Engineer: The target is an FkbM family methyltransferase from Gammaproteobacteria.

Target sequence: MENNTSRECDIYTTSDDCHYLLTSGPDYISVRLRNGEVWEAFTVDTCKKLTEDINSAVLIDIGANLGAWSVPMSKHISKKNGTVYSYEPQRQVYNQLCGNIFLNKITNCFTYNLAIGEHNGEIDVPVLDAFADANLGALSLDADILKEQRATLPEKTVKVQINTLDSLNLPLAHLVKIDVEGMELEVLTGGKQWLIKSGYPYILFEAWGDYMKSTIEKKKKILTLLKDELGYEVLEIGELYIAQHSENPGPKVFSTENGYKIKKETIMYGMDFLSM

Starting minibinder: GAKKDEVLREIFREYQSEMREIKYEARAELEEVGEDDGEERQKIILEMKKKAYEARHEFEDKLEKEKKN

Predicted starting complex, target first:
Amino acid sequence: MENNTSRECDIYTTSDDCHYLLTSGPDYISVRLRNGEVWEAFTVDTCKKLTEDINSAVLIDIGANLGAWSVPMSKHISKKNGTVYSYEPQRQVYNQLCGNIFLNKITNCFTYNLAIGEHNGEIDVPVLDAFADANLGALSLDADILKEQRATLPEKTVKVQINTLDSLNLPLAHLVKIDVEGMELEVLTGGKQWLIKSGYPYILFEAWGDYMKSTIEKKKKILTLLKDELGYEVLEIGELYIAQHSENPGPKVFSTENGYKIKKETIMYGMDFLSM
Amino acid sequence: GAKKDEVLREIFREYQSEMREIKYEARAELEEVGEDDGEERQKIILEMKKKAYEARHEFEDKLEKEKKN
Repeated sequence: MENNTSRECDIYTTSDDCHYLLTSGPDYISVRLRNGEVWEAFTVDTCKKLTEDINSAVLIDIGANLGAWSVPMSKHISKKNGTVYSYEPQRQVYNQLCGNIFLNKITNCFTYNLAIGEHNGEIDVPVLDAFADANLGALSLDADILKEQRATLPEKTVKVQINTLDSLNLPLAHLVKIDVEGMELEVLTGGKQWLIKSGYPYILFEAWGDYMKSTIEKKKKILTLLKDELGYEVLEIGELYIAQHSENPGPKVFSTENGYKIKKETIMYGMDFLSM
Repeated sequence: GAKKDEVLREIFREYQSEMREIKYEARAELEEVGEDDGEERQKIILEMKKKAYEARHEFEDKLEKEKKN
């Protein structure tokens, strides 16, 4: 990627009154946010509905990127004294995340520049340029995916700390969002005990699995881990997956012929994202 | 009412169908490209993801418009 484009940075506000420090770069998330649009609006809305009645909710954002999920969710759960923990291994993007948390005056979101996976130690992470690279969040760190893509990696890497979720001494969580571009299995594997101890929090993740052999195989392993080992029910909406568990007392998402509904114990909602 | 539910059902069905089609086409293209052509394989994957993000945006926009109706 040539580094000849304008290196401008400015503040933009989205329709949900969230503020973002964004580069002039061609990154898809940045382009959408600069237009005032909410990124992942369906996912954010679903997470809000699942957590709106939880006092002191604990949410985990793994692969937080520039904070397009962490910012609105932190504002949402702050109303009931909730906390967000956010993890982003890409240094420049992590700097944006921190800036966006500060810019929005958020005090209940804790950010960490480290990767989450199946071991403790260090990993090599490619150095990307937030001002120039078009797909900052699209580069997989999974060796088998990279090999099948025949991708050319950037020459420069930096070492970044990696931890398992089990090793972080996190409070027990109510919801975990995972978007780590092909490393979801490793995140879940390293967090099995903490997920059980938390009482099987909701897990929302993206899995881009149907276009290559390695990604298909990895998605099958993710679903086997969630369904067969941990006992989750998993729903698929496009590339979004919602894992929920019968031992979690919170509301459940139900598949219907018209889409999905969220049923709460004390309130029967109709189609919260279809009819309401 | 019933007409709004039918519109919403069609929005979800179209999104799911479009996502399957986008991924199937990318898989077919990747299967036809030579093993040594990493640049073309990467181009196919990036275009697939671009189409998928555009489909998601359209889906979200249609849902938002129906909430206002």

Analyst: Every structure and outcome here is computed, so whatever we say about binding is a prediction, not a measurement.

Engineer: The first variant makes Leu8Asn and Arg41Ser in the binder. Leu8 rests against the target's Leu274 and Ser275, while Arg41 hydrogen-bonds to the backbone of target Glu148, near Arg150. How does it fare?

Analyst: It ranks worse, so the starting design stays. Neither new residue keeps a lasting contact. Asparagine probably suits a leucine neighbor poorly, and serine looks too short to reach that backbone.

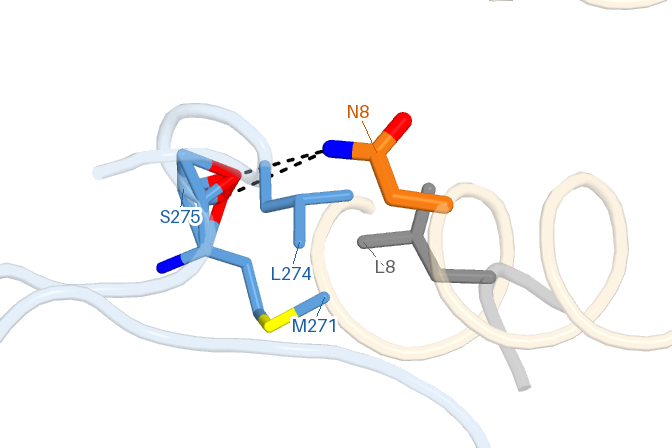
Leu8Asn near target Leu274 and Ser275, with the old side chain gray, the new one orange and target residues blue, as in all close-ups. These views use one predicted model apiece and draw its polar contacts as dashes; the description keeps to bonds found in a majority of the models.

Engineer: What about Asp5Leu with Leu63Met? Asp5 only grazes target Asn258, and Leu63, in the binder's second helix, lies against target Phe42.

Analyst: That ranks worse too. Leu5 meets Asn258, but the binder shifts and Met63 lies against target Tyr269 instead. The new contacts around there may not make up for leaving Phe42.

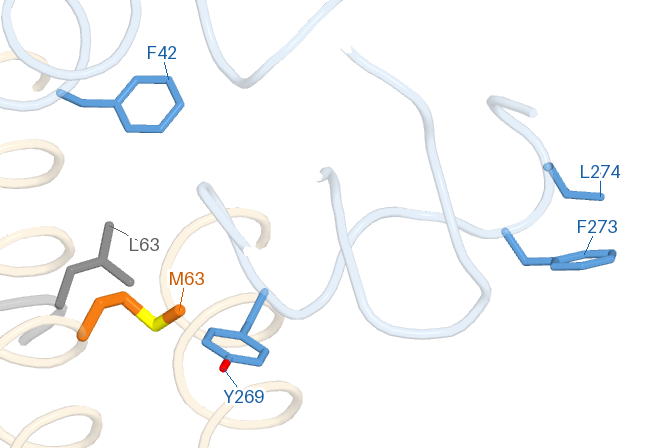
Leu63Met with target Phe42, Tyr269, Phe273 and Leu274.

Engineer: Next come Arg56Phe and Glu60Pro. Arg56 forms salt bridges with target Glu40 and Glu206. Glu60 touches target Glu40 and hydrogen-bonds to the backbone of Ala41 and Phe42.

Analyst: The ranking is worse, and the binder sits differently. Phe56 finds target Phe42, Ile237 and Leu240, while Pro60 merely touches Phe42. Both sets of polar bonds disappear, and proline probably strains the helix.

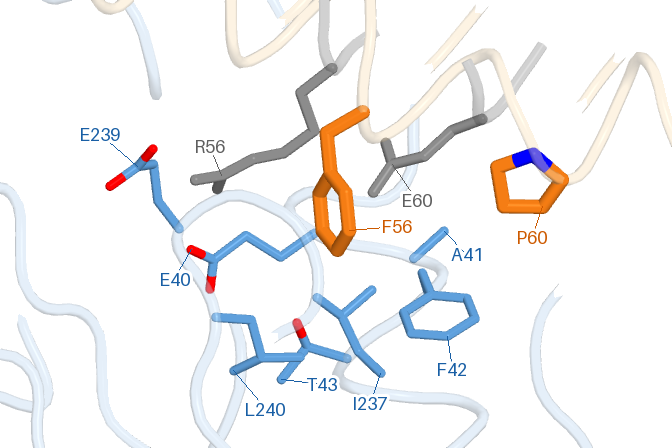
Arg56Phe and Glu60Pro with target residues including Glu40, Phe42 and Ile237.

Engineer: And Asp5Ala with His57Asn? Asp5 has that faint contact with target Asn258, and His57 leans on target Arg32 and Glu37.

Analyst: This ranks better and becomes the best design so far, with both substitutions carried forward. Ala5 has no regular partner. Asn57 hydrogen-bonds to Arg32, and the binder's Asp61 gains a salt bridge to the same arginine. That polar network is a plausible cause, though the two substitutions aren't separated.

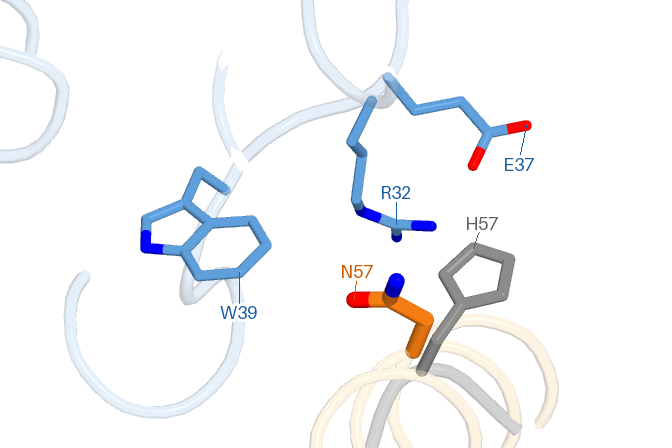
His57Asn with target Arg32, Glu37 and Trp39.

Engineer: On that design, take Lys23Glu and Arg41Asp. Lys23, in the first helix, pairs with target Asp210, and Arg41 bonds to the target's Glu148 backbone.

Analyst: The variant ranks worse. Glu23 hydrogen-bonds to Asp210's backbone but puts two negative charges together, and Asp41 hardly reaches Glu148 or Gln149. The binder's Lys49 also loses its salt bridge to target Glu181. Adding acids along this acidic surface probably hurts.

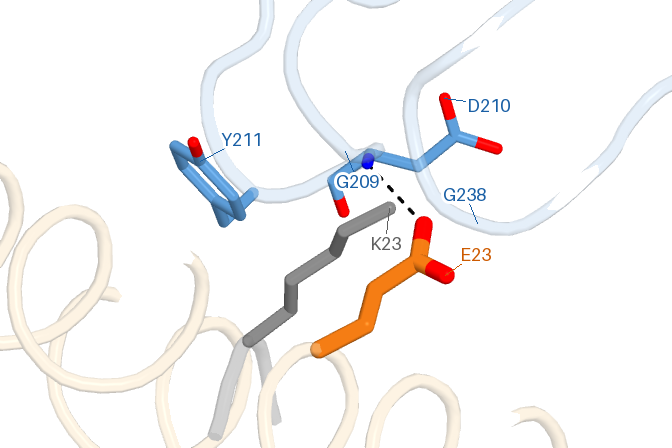
Lys23Glu with target Gly209, Asp210 and Tyr211.

Engineer: How about Arg9Tyr and Asp61Arg? Arg9 contacts target Asn258. Asp61 pairs with target Arg32 but sits near the like-charged Glu37.

Analyst: They rank worse. Tyr9 spreads across target Glu257, Asn258 and Met271. Arg61 swaps the charge relationships, pairing with Glu37 while facing Arg32. Arg32 may be the more useful partner, although the binder's Gln16 also loses its bond to target Gly238.

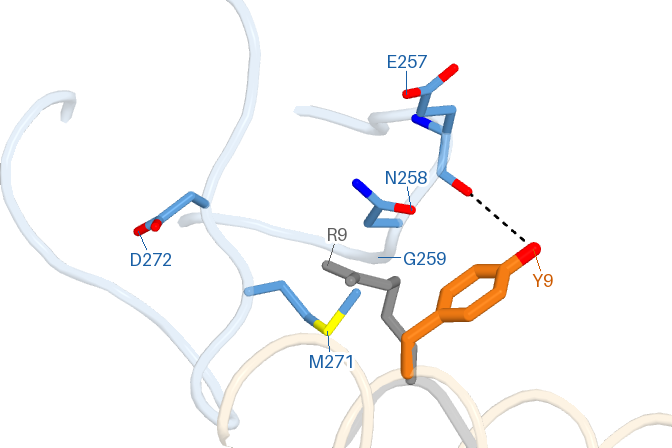
Arg9Tyr with target Glu257, Asn258 and Met271.

Engineer: Now Gln16Lys and Glu60Lys. Both original residues hydrogen-bond to target backbone, Gln16 at Gly238 and Glu60 at Ala41 and Phe42.

Analyst: This one ranks far worse, and the binder can't be placed reliably, so there are no new contacts to read. Glutamate can accept hydrogen bonds from backbone NH groups and lysine cannot, which may explain part of it.

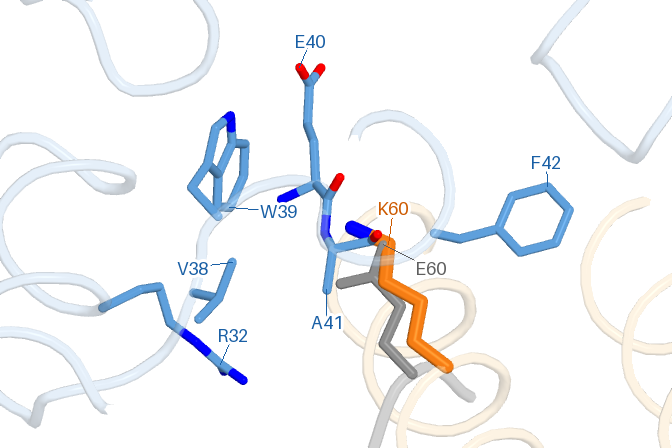
Glu60Lys with target residues including Glu40, Ala41 and Phe42.

Engineer: What of Glu10Lys with Arg56Pro? Glu10 has no regular target contact, while Arg56 bridges to target Glu40 and Glu206.

Analyst: Again far worse, with no trustworthy arrangement of the complex. Proline is my main suspect, since it cannot form those salt bridges and tends to break a helix.

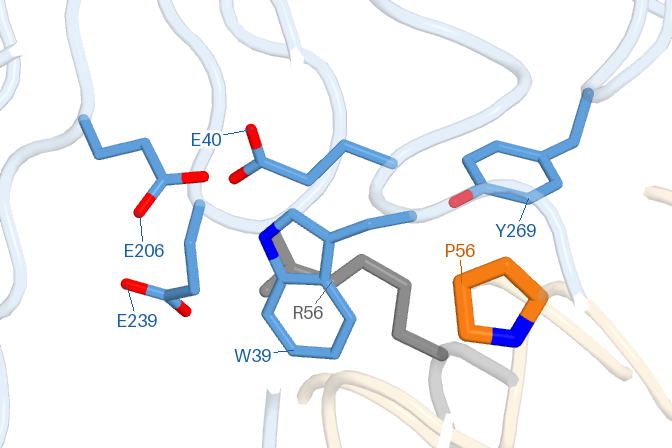
Arg56Pro with target residues including Glu40, Glu206 and Glu239.

Engineer: Suppose two acids become neutral, with Glu60Gln and Asp61Ser. Glu60 holds the target's Ala41 and Phe42 backbone, and Asp61 pairs with target Arg32.

Analyst: The result ranks worse. Gln60 keeps the backbone bonds, but Ser61 has no lasting contact, and the binder's Asn57 loses its hydrogen bond to Arg32. This suggests the acids help hold the network around that arginine together.

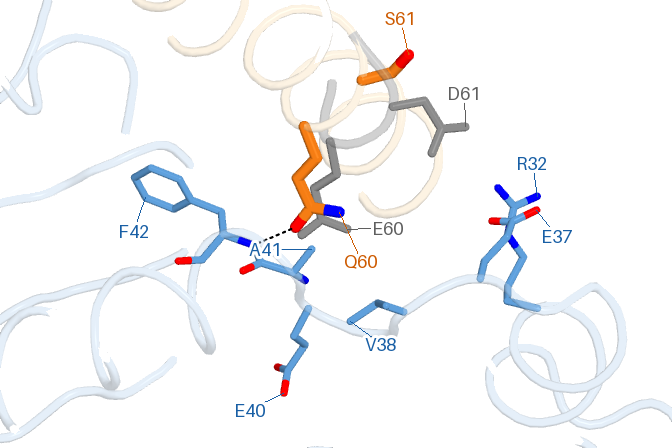
Glu60Gln and Asp61Ser with target Arg32, Ala41 and Phe42.

Engineer: Then Glu35Asp and Ala52Lys. Glu35, in the loop between the helices, uses its backbone to hydrogen-bond to target Arg150. Ala52 sits against target Trp208.

Analyst: The pair ranks better, and both carry forward in the new best design so far. Asp35 keeps its backbone bond and adds a salt bridge to Arg150. Lys52 still touches Trp208 and reaches target Glu239 for another. Each supplies a complementary charge, so either could contribute.

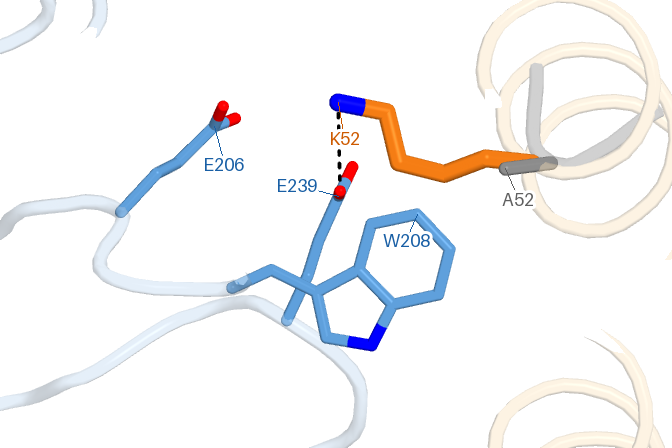
Ala52Lys with target Glu206, Trp208 and Glu239.

Engineer: From there, what do Glu54Asn and Phe59Asp do? Glu54 contacts target Tyr28, and Phe59 lies against target Phe42.

Analyst: They rank far worse, leaving the binder's position uncertain. Replacing an aromatic ring with a charge beside hydrophobic Phe42 is likely costly, though Asn54 may share the blame.

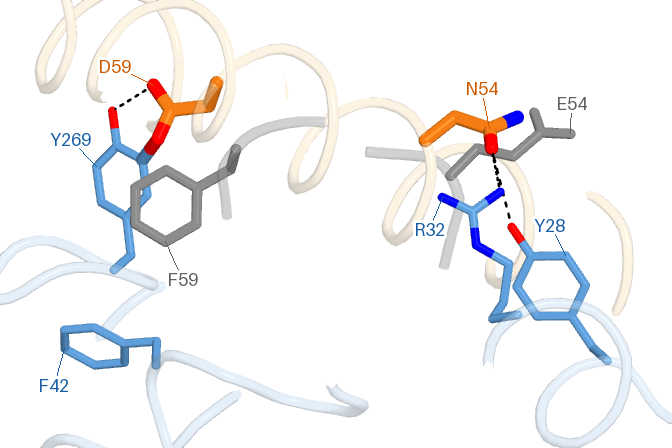
Glu54Asn and Phe59Asp with target Tyr28, Arg32 and Phe42.

Engineer: Next are Glu6Arg and Glu60Asp. Glu6 has no regular target partner. Glu60 now pairs with target Arg32, besides touching Glu40 and bonding to the Ala41 and Phe42 backbone.

Analyst: This ranks better, so both are kept in the best design so far. Arg6 also lacks a regular partner. Asp60 gives up the salt bridge but retains the backbone bonds. A shorter, less flexible acid may fit the start of that target helix more neatly, but the contacts don't clearly explain the gain.

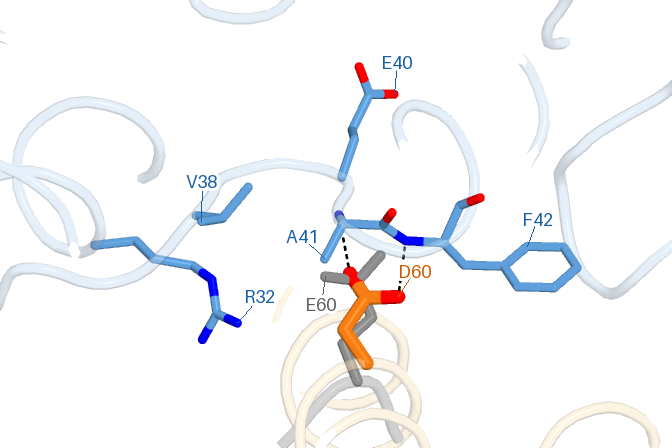
Glu60Asp with target Arg32, Ala41 and Phe42.

Engineer: What about Phe12Trp with Ile45Thr? Phe12 nestles among target Phe42, Ile237, Gly259 and Tyr260, and Ile45 rests on target Gln149.

Analyst: It ranks worse. Trp12 keeps those neighbors, adding target Asn258 and a bond to Thr256's backbone, but Thr45 only brushes Gln149. The binder's Gln16 also loses hold of target Glu236 and Ile237. The larger ring may displace it, or the smaller threonine may be the cost.

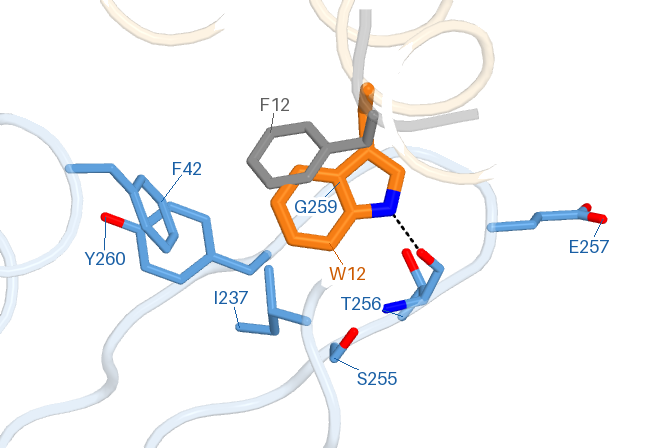
Phe12Trp with target Phe42, Ile237, Thr256 and Tyr260.

Engineer: And Leu8Val with Asp35Glu? Leu8 now just skims target Asn258, while Asp35 has its backbone bond and salt bridge to target Arg150.

Analyst: The ranking is about the same, and the best design so far stands. Val8 stays marginal, and Glu35 keeps both polar interactions. Either acid seems to serve, hinting that Lys52 mattered more in the earlier gain.

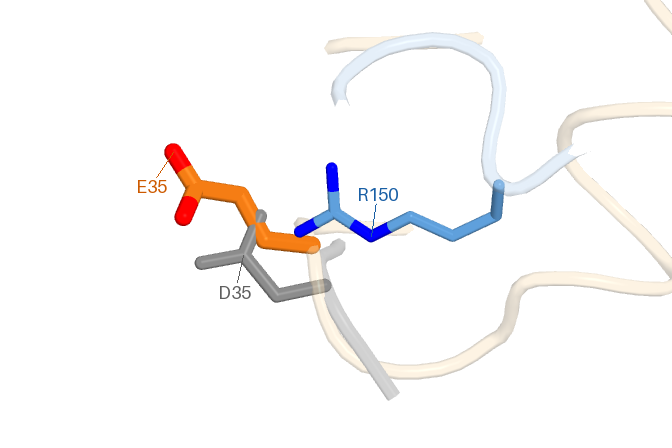
Asp35Glu with target Arg150.

Engineer: Now Asn57Ile and Asp60Phe. Asn57 hydrogen-bonds to target Arg32, and Asp60 to the target's Ala41 and Phe42 backbone.

Analyst: That ranks far worse, and no dependable binding position emerges. Neither hydrophobic side chain can make those hydrogen bonds, so this patch probably loses its polar anchors.

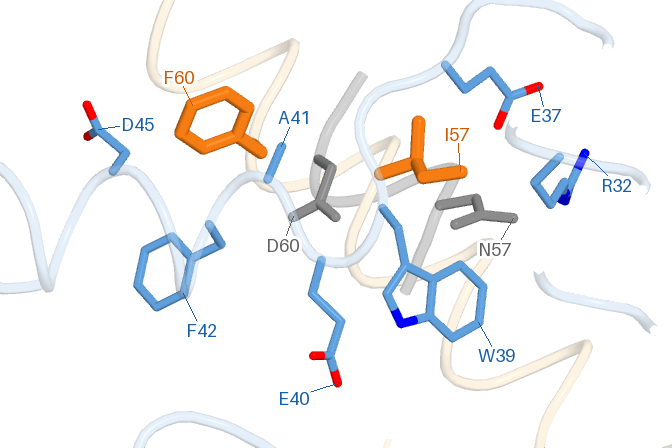
Asn57Ile and Asp60Phe with target Arg32, Ala41 and Phe42.

Engineer: How do Arg27Leu and Asp60Ser compare? Arg27 lies along target Tyr211, and Asp60 holds the same stretch of target backbone.

Analyst: They rank far worse. Leu27 still touches Tyr211, but Ser60 bonds only to Phe42, and the binder's Phe12 loses target Phe42 and Ile237. Serine may anchor less securely than aspartate, though removing a positive charge near the acidic target surface could also matter.

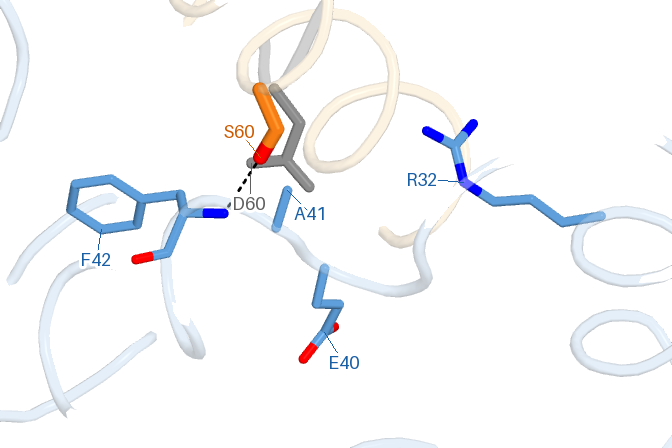
Asp60Ser with target Glu40, Ala41 and Phe42.

Engineer: What about Asp60Phe with Leu63Phe? Asp60 has its bonds to the target's Ala41 and Phe42 backbone, and Leu63 sits against Phe42.

Analyst: This ranks worse, and the binder shifts. Phe60 touches target Ala41, Phe42 and Asp45 without those bonds, while Phe63 moves to target Tyr260 and Gly270. The binder's Phe12 loses Phe42 too. The added bulk apparently doesn't replace the original fit.

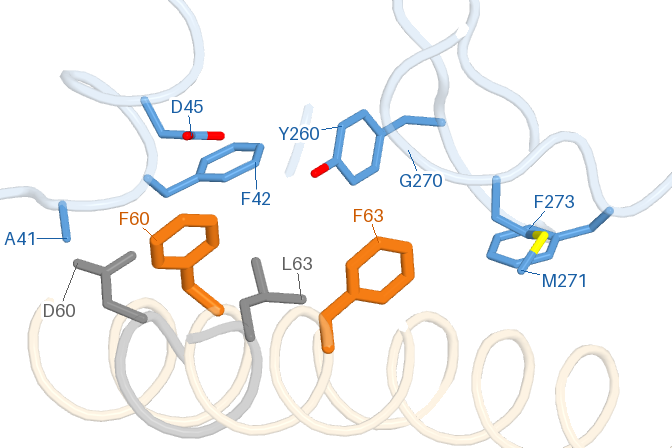
Asp60Phe and Leu63Phe with target Phe42, Asp45, Tyr260 and Gly270.

Engineer: Which design is best overall?

Analyst: The one carrying Asp5Ala, Glu6Arg, Glu35Asp, Ala52Lys, His57Asn and Glu60Asp. It ranks far better than the start, and its interface is predicted with confidence.

Final sequence: GAKKARVLREIFREYQSEMREIKYEARAELEEVGDDDGEERQKIILEMKKKKYEARNEFDDKLEKEKKN

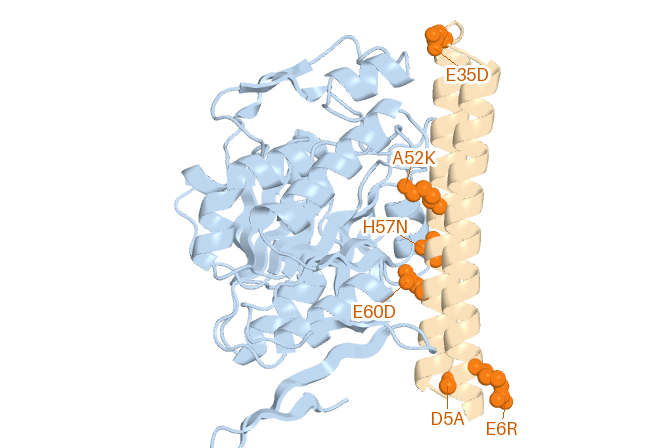
The final complex, with the target pale blue, the binder pale orange and side chains that differ from the start as orange spheres.

Engineer: So what does this target want from a binder?

Analyst: Substitutions always come in pairs here, so individual roles are inferred. The predictions favor hydrophobic side chains around target Phe42, supplied by the binder's Phe12, Phe59 and Leu63. Beside them, they favor an acid at binder position 60, apparently best as aspartate, bonding to the Ala41 and Phe42 backbone.

They also favor matched charges. The binder's Lys23, Lys49, Lys52 and Arg56 meet the target's acidic Asp210, Glu181, Glu206, Glu239 and Glu40. Binder Asn57 and Asp61 hold target Arg32, and either acid at binder position 35 suits target Arg150. The binder's Gln16 and Arg41 add hydrogen bonds to target backbone.

The predictions disfavor proline in the second helix, reversing those paired charges, an acid at position 59, and shortening Arg41. They also disfavor trading the polar anchors at 56, 57 and 60 for hydrophobic bulk, even where it makes new contacts.